Fitting an antibody to a PriB/PriC domain protein

This site poses a problem of mixed chemistry. An aspartate and an arginine sit in and beside a short turn, next to a helix that exposes leucines and valine. A binder must cover the nonpolar side chains while offering polar partners to any charge it buries. The target is a gammaproteobacterial protein, or possibly one domain of it, described as a primosomal replication protein PriB/PriC domain protein.

Target sequence: MALTAQQMVDKYLEAEVAVLDGRSVTFGGRTLTMENLAEIRAGRVEWERRLAAERARVAGQPSGFSLADFL

Starting antibody Fv: VH: EVQLVESGGGVVQPGRSLRLSCAASGFTLSDYSMHWVRQAPGKGLEWVAVITRGRALTYYADSVKGRFTISRDNSKSTLYLQMNNLRAEDTAVYYCARHLGSASDSFSPSGFTMAYWGQGTLVTVSS VL: QSVLTQPPSVSAAPGQKVTISCSGSSSNSVIPYVSWYQQLPGTAPKLLIYDNNKRASGIPDRFSGSKSGTSATLGITGLQTGDEADYYCGTLLVSLAQYVFGGGTKLTVL

In silico complex, binder last:
């Protein structure tokens, strides 16, 4: 089944930490390294937006909040 | 086993330079990310810098950026901290530390976790 | 202001349980994984917990860690006088590629 928004945030975060530590990581059939950091960060931010929108629908709040505002 | 021994500390005047060394044994230095952490007398721990495994990417705390340089010499199994333009606020015990995860771990989300520590070397910056 | 806030001190009697909190302040930084370090008087720090809740090698199971939201907790049960030390949480600020420690908590065993 498809991963939840939280699970996708967690996957991108794990990849981000790994490449910052000078490692490579396999992600979606690709090998990512520090050279891919911007793409990894963009993915994390996008899924954080989706997670925040999901939480806003449940709470009745407007979508568009950044998850970083709550961490 | 794993040993880390810092040296090169001492008393220096403000504005001067000092280079710290950390002799590493019991592991291959380039396989692990290595850190410097300092502790001013009576104060808490302050992370200073890291040099990552492999490609030797470096990151620094804002308090030392532009003044300190972390490096290593894998053939001598030695980590260094070059400290330039020293200030009184740099007075501390300086520890070197090794990352928890080995090169063979497929994923380690521990984020620069420091598992092995030396006993430290004292740097005093005083006129 | 510290990025990670810890109480300056906690105390409890031998045999009791204590918890030490570590709270992230709001920022644009992600705090993915928390580690805990023990520093006995006059010694170098020692890793207790990594990845929020995993014990380092040789650490007894009376030490435990957890994380909920932007807060992490170190738990110590069956307190012994030898547990009297300073305790630090630490994490990677991913957006800055910088490591930070909390301010430290002095544990007194009365």

H: and L: mark the antibody's heavy and light chains, each numbered sequentially rather than by an antibody convention. Residues without a prefix belong to the target. All structures and outcomes here come from computation, and none from a laboratory measurement.

Initially, the heavy chain surrounds Asp21 and reaches Arg23, while the light chain covers Leu13 and Val17 on the helix. Each candidate is built on and compared with the baseline, the best design up to that point.

1. The first candidate combines H:threonine 52 to arginine with H:phenylalanine 112 to tyrosine. Both original residues rest against Asp21. With these installed, the antibody is predicted to be a far inferior binder. No reliable pose emerges. Crowding around Asp21 is plausible, but neither replacement can be singled out.

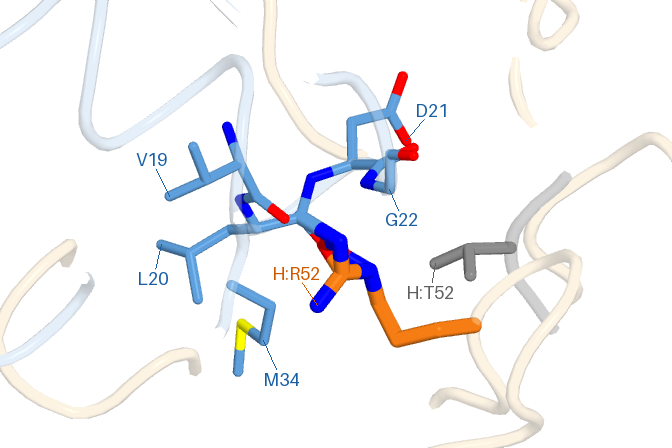
H:threonine 52 to arginine near target Leu20, Asp21 and Gly22, with the old side chain gray, the new one orange and the target blue. Dashes in these pictures mark polar contacts in a single prediction; the text goes by what most predictions agree on, which may be fewer bonds.

2. Next, H:tyrosine 59 to leucine accompanies L:serine 27 to aspartate. The tyrosine lies against Leu20 and hydrogen-bonds to its backbone, while the serine makes no lasting contact. There is reason to expect weaker binding. The pose is uncertain, and the two effects cannot be separated.

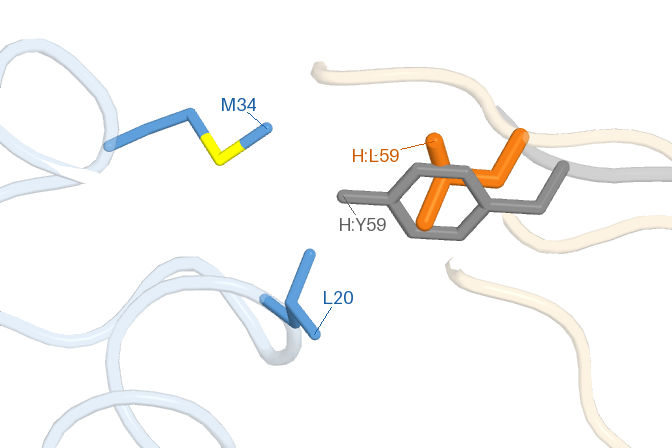
H:tyrosine 59 to leucine, with target Leu20 and Met34.

3. H:serine 33 to histidine replaces a small hydrogen-bond partner of Asp21. The model predicts severely impaired binding and cannot place the antibody with confidence. Histidine can also donate a hydrogen bond, so its bulk may be the difficulty.

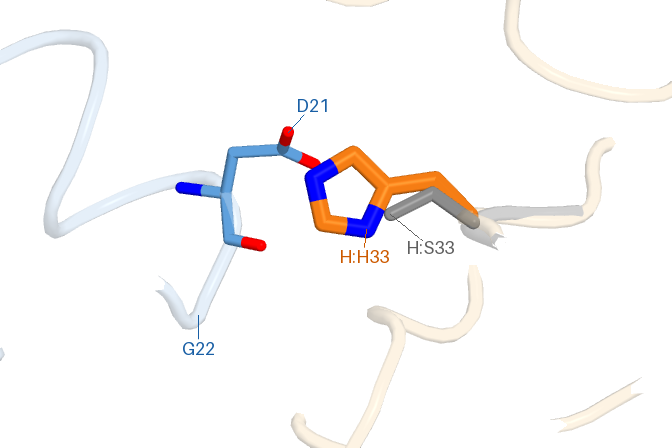
H:serine 33 to histidine, overlaid on the earlier pose beside target Asp21 and Gly22.

4. This candidate pairs H:threonine 52 to tyrosine with H:histidine 99 to tyrosine. The threonine touches Asp21, and the histidine hydrogen-bonds to it. The variant behaves in the model as a compromised binder, without a dependable pose. Two large rings may overfill the space around the aspartate, though either could be responsible.

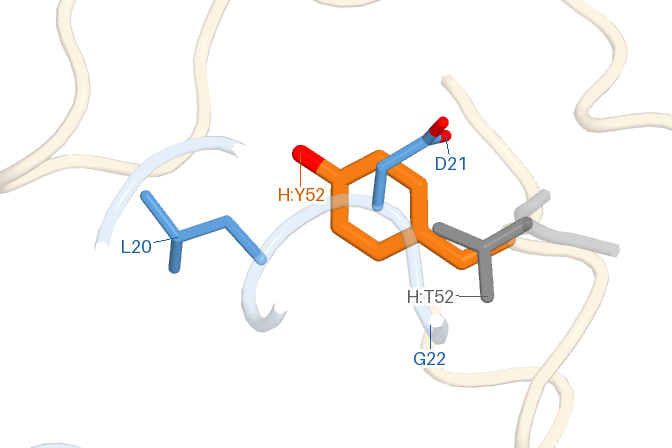
H:threonine 52 to tyrosine, overlaid on the earlier pose near target Leu20, Asp21 and Gly22.

5. L:tyrosine 33 to isoleucine exchanges the ring that covers Val17 for a branched side chain. The predicted complex is looser than the baseline, and its geometry is unresolved. Nonpolar character alone seems insufficient, perhaps because isoleucine lacks the ring's reach and broad face.

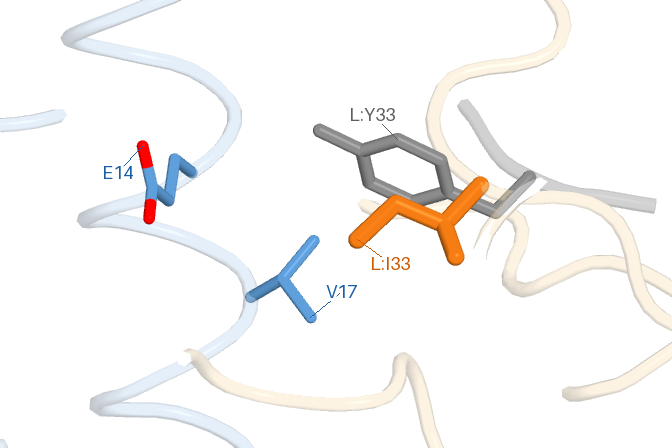
L:tyrosine 33 to isoleucine, with target Glu14 and Val17.

6. H:serine 108 to tryptophan alters a residue whose backbone hydrogen-bonds to Arg23. The replacement is predicted to lower affinity. The tryptophan settles against Leu13 and Glu14 instead, and L:Ser95 gains a backbone hydrogen bond to Arg41. Accommodating the ring may shift the loop at a cost these new contacts do not repay.

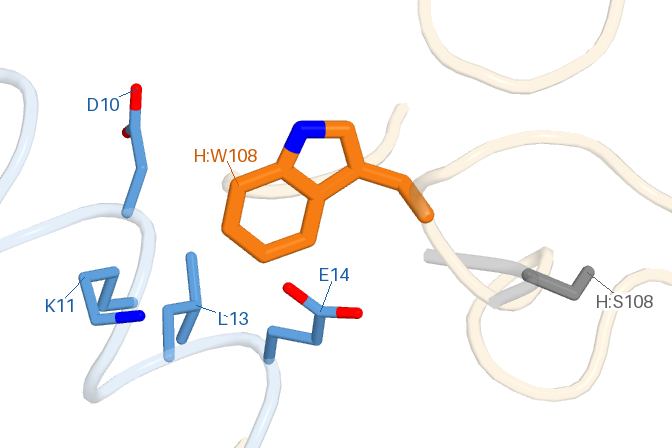
H:serine 108 to tryptophan near target Asp10, Lys11, Leu13 and Glu14, with the old binder overlaid on the new pose.

7. H:tyrosine 59 to asparagine shortens the side chain that touches and hydrogen-bonds to Leu20. With it installed, the antibody is expected to be an equivalent binder, so the baseline stands. The asparagine makes no persistent contact, but H:Ser33 gains a hydrogen bond to the Asp21 backbone and H:Arg53 meets Gly22. These adjustments may offset the missing ring.

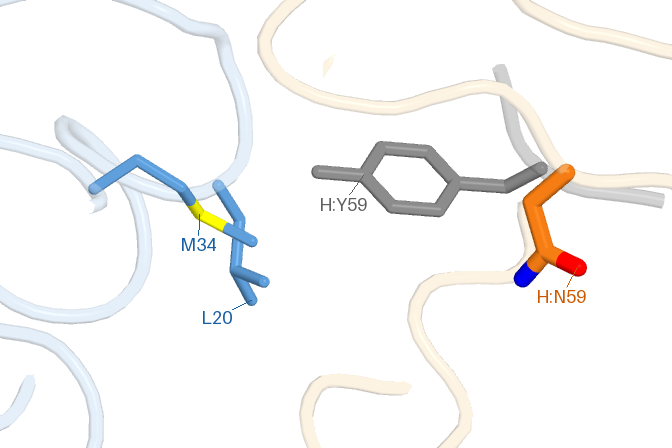
H:tyrosine 59 to asparagine, with target Leu20 and Met34.

8. Here H:tyrosine 59 to leucine joins L:tyrosine 33 to serine, removing the rings against Leu20 and Val17, respectively. There is reason to expect much weaker binding. No trustworthy pose is found. Uncovering two nonpolar residues at once could explain the loss.

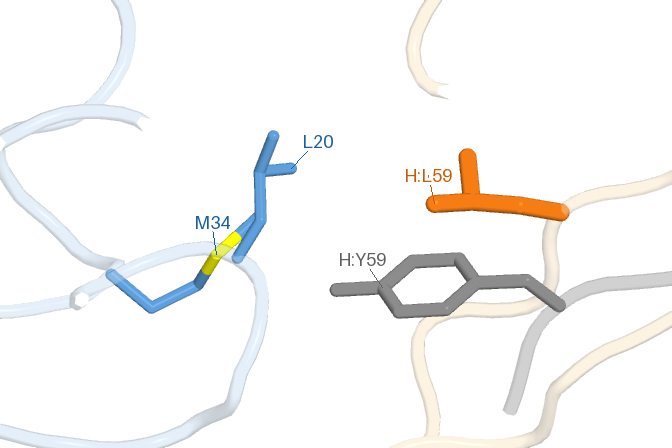
H:tyrosine 59 to leucine, shown beside target Leu20 and Met34.

9. H:threonine 52 to glycine deletes a side chain that sits against Asp21. The computed result is impaired binding, with no well-defined pose. Glycine may leave a cavity or make the loop too flexible, which suggests that simply making room here does not help.

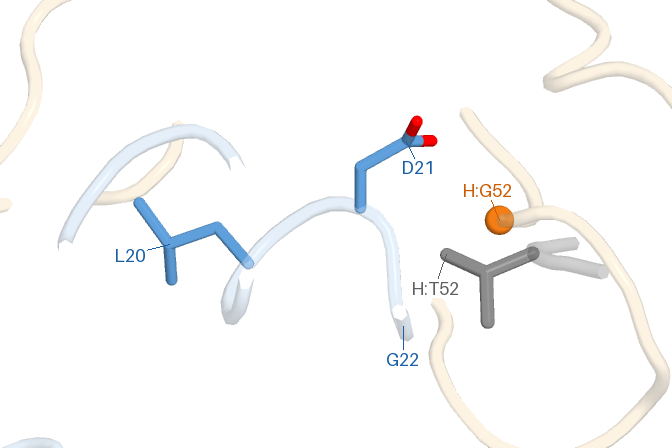
H:threonine 52 to glycine, with target Leu20, Asp21 and Gly22.

10. H:phenylalanine 112 to aspartate substitutes a carboxylate for the ring beside Asp21. In the model, this variant is a badly compromised binder whose placement is uncertain. It probably both loses nonpolar contact and brings two negative charges together.

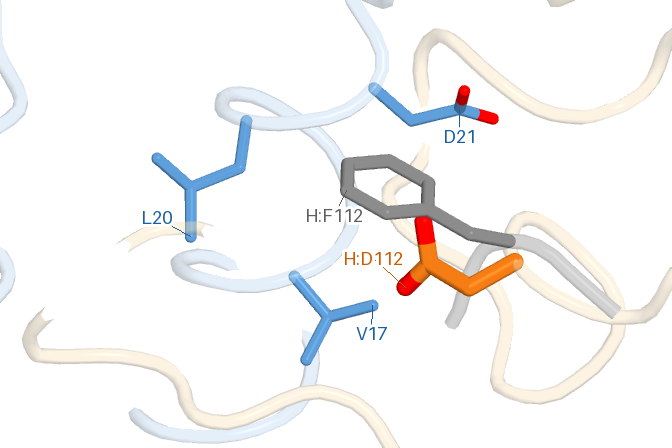
H:phenylalanine 112 to aspartate, overlaid on the earlier pose near target Val17, Leu20 and Asp21.

11. H:phenylalanine 112 to arginine puts the opposite charge at that same position next to Asp21. The complex is predicted to be looser than the baseline, again without a convincing pose. Since both charges fare poorly, the position probably calls for a nonpolar ring, with repulsion perhaps adding to aspartate's penalty.

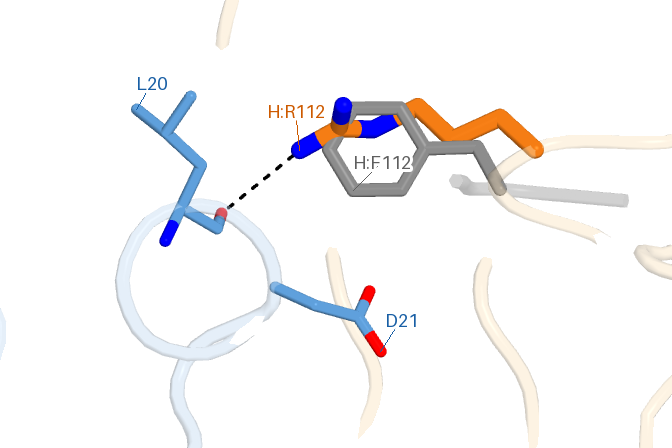
H:phenylalanine 112 to arginine, with target Leu20 and Asp21.

12. H:threonine 58 to lysine changes a CDR-H2 residue with no regular target contact. The replacement is predicted to enhance affinity and enters the baseline. The lysine also stays clear of the target, while L:Ser95 gains a backbone hydrogen bond to Arg41. That bond also appears in candidate 6, so the contacts do not readily explain the gain.

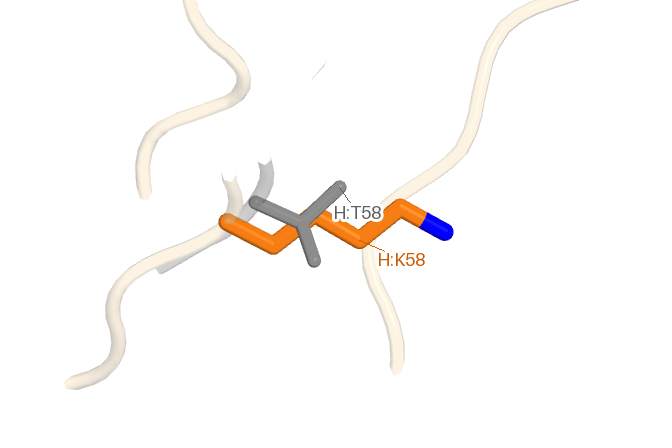
H:threonine 58 to lysine, with no target residue close enough to draw.

13. L:tyrosine 33 to serine, now on its own, removes the ring over Val17. With serine installed, the antibody is expected to be an inferior binder. The serine holds no target contact, and a baseline salt bridge between H:Arg55 and Glu35 disappears. As with isoleucine, the likely cause is the loss of a broad surface against the helix.

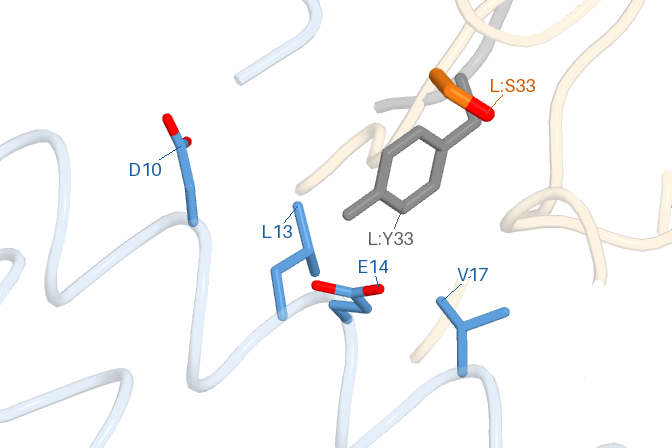
L:tyrosine 33 to serine, with target Asp10, Leu13, Glu14 and Val17.

14. H:glycine 111 to histidine comes with L:valine 94 to glutamine. The glycine grazes Val17 and Asp21, while the valine contacts Leu13 and Glu16 and hydrogen-bonds through its backbone to Arg41. There is reason to expect far weaker binding. The model settles on no clear pose. Crowding at the glycine, a polar group against Leu13, or both could be at fault.

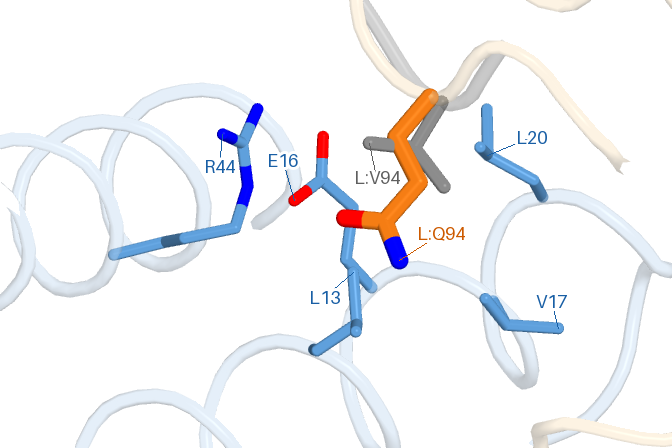
L:valine 94 to glutamine, overlaid on the earlier pose near target Leu13, Glu16, Val17, Leu20 and Arg44.

15. This candidate combines H:leucine 57 to asparagine with H:histidine 99 to glutamine. The leucine leans on Met34, and in the current baseline the histidine only brushes Asp21. The model predicts improved binding, and both replacements are carried forward. The glutamine hydrogen-bonds to Asp21, while the asparagine lightly contacts Val19, Leu20, Gly22 and Met34. Amides may suit this polar turn, although the credit cannot be divided.

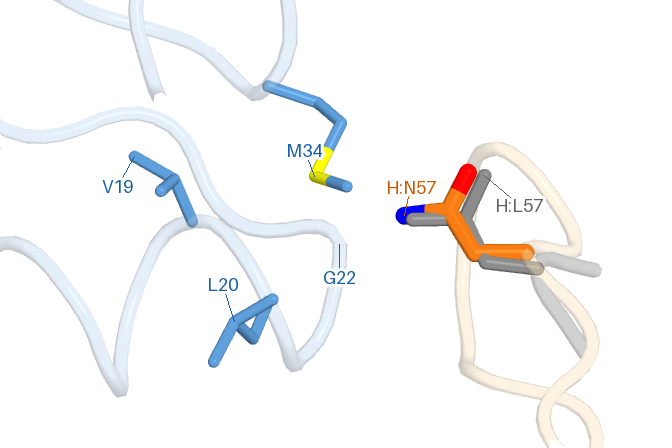
H:leucine 57 to asparagine, with target Val19, Leu20, Gly22 and Met34.

16. L:asparagine 28 to aspartate adds a negative charge at a CDR-L1 position that does not engage the target. The variant behaves in the model as an improved binder and becomes the baseline. The aspartate makes no stable contact either, leaving the gain unexplained. An effect on loop shape or longer-range electrostatics is possible.

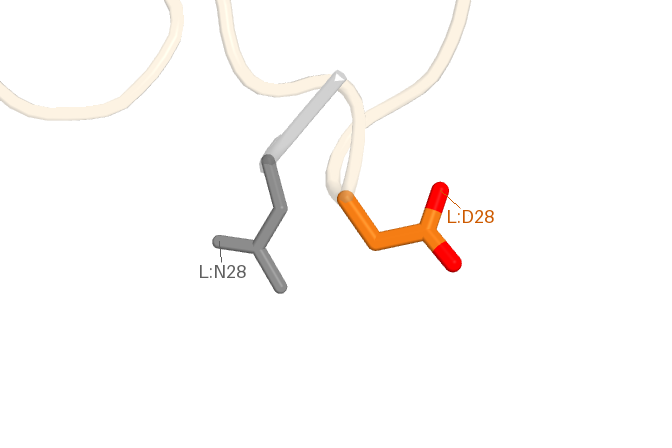
L:asparagine 28 to aspartate, with the old binder overlaid on the new pose and no target residue close enough to draw.

17. H:tyrosine 59 to leucine is paired with L:proline 32 to valine. The tyrosine contacts and hydrogen-bonds to Leu20, and the proline rests on Leu13. The predicted complex is looser than the baseline. The valine still meets Leu13 and H:Asn57 gains contact with Met34, but the leucine only skims Leu20. H:Phe112 loses its contact with Val17, and L:Tyr33 its contact with Leu13. Poorer coverage of the helix may be the cause, with either replacement contributing.

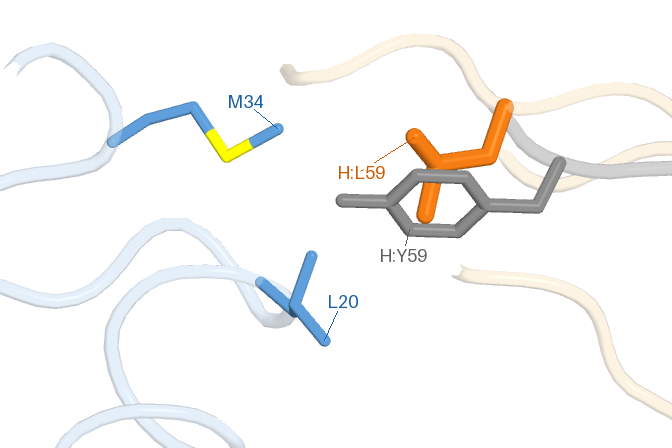
H:tyrosine 59 to leucine, drawn with target Leu20 and Met34.

18. H:threonine 52 to isoleucine and H:tyrosine 59 to histidine alter the contacts with Asp21 and Leu20, respectively. The pair is predicted to preserve affinity, and the baseline stands. The isoleucine still touches Asp21, whereas the histidine has no consistent partner. H:Arg53 gains a hydrogen bond to the Gly22 backbone, and the H:Ser102 and H:Ser104 backbones bond to Arg23. Meanwhile, H:Arg55 loses its backbone bond to Gly22, and H:Asn57 its bonds to the Val19 and Leu20 backbones. The exchanges appear to balance.

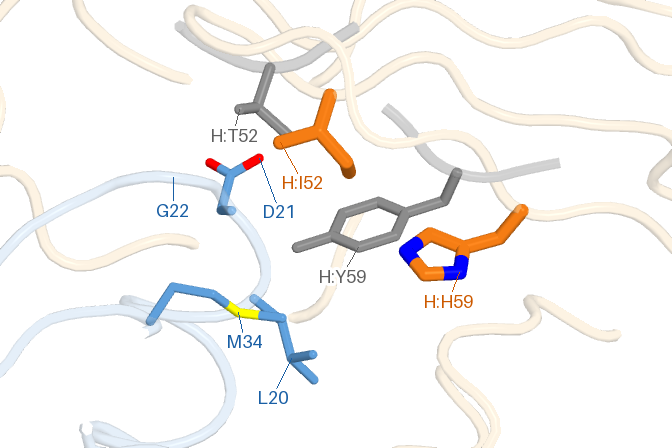
H:threonine 52 to isoleucine and H:tyrosine 59 to histidine, with target Leu20, Asp21, Gly22 and Met34.

The best design overall is candidate 16, carrying H:Asn57, H:Lys58, H:Gln99 and L:Asp28. It is predicted to bind far better than the starting antibody, and its interface is modelled with moderate confidence.

Final sequence: VH: EVQLVESGGGVVQPGRSLRLSCAASGFTLSDYSMHWVRQAPGKGLEWVAVITRGRANKYYADSVKGRFTISRDNSKSTLYLQMNNLRAEDTAVYYCARQLGSASDSFSPSGFTMAYWGQGTLVTVSS VL: QSVLTQPPSVSAAPGQKVTISCSGSSSDSVIPYVSWYQQLPGTAPKLLIYDNNKRASGIPDRFSGSKSGTSATLGITGLQTGDEADYYCGTLLVSLAQYVFGGGTKLTVL

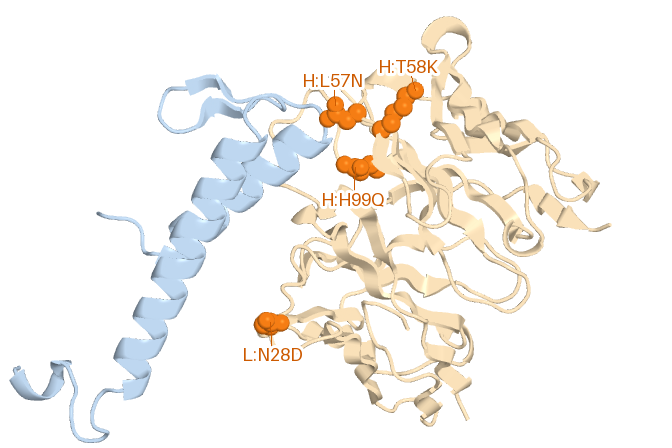
The final complex, with the target pale blue, the binder pale orange and the side chains that differ from the start as orange spheres.

The predictions favor a close-fitting pocket for Asp21, with hydrogen bonds from a small H:Ser33 and from H:Gln99, and a salt bridge from H:Arg53. A compact, branched side chain suits H:52, where threonine serves and isoleucine is tolerated in a pair. The nearby target backbone offers further hydrogen bonds, taken up by H:Arg55, H:Asn57 and H:Tyr59. The tyrosine can give way to asparagine without predicted loss, although every pair containing leucine there fares worse.

Along the helix, the predictions favor nonpolar cover for Leu13, Val17 and Leu20. The rings of H:Phe112 and L:Tyr33 provide it, supported by L:Pro32, L:Leu92, L:Val94 and L:Ala97, while the backbones of L:Val94 and L:Ser95 hold Arg41. H:Lys58 and L:Asp28 are favored without direct contact. The changes to avoid are added bulk at H:33 or H:108, glycine at H:52, either charge at H:112 and loss of the ring at L:33.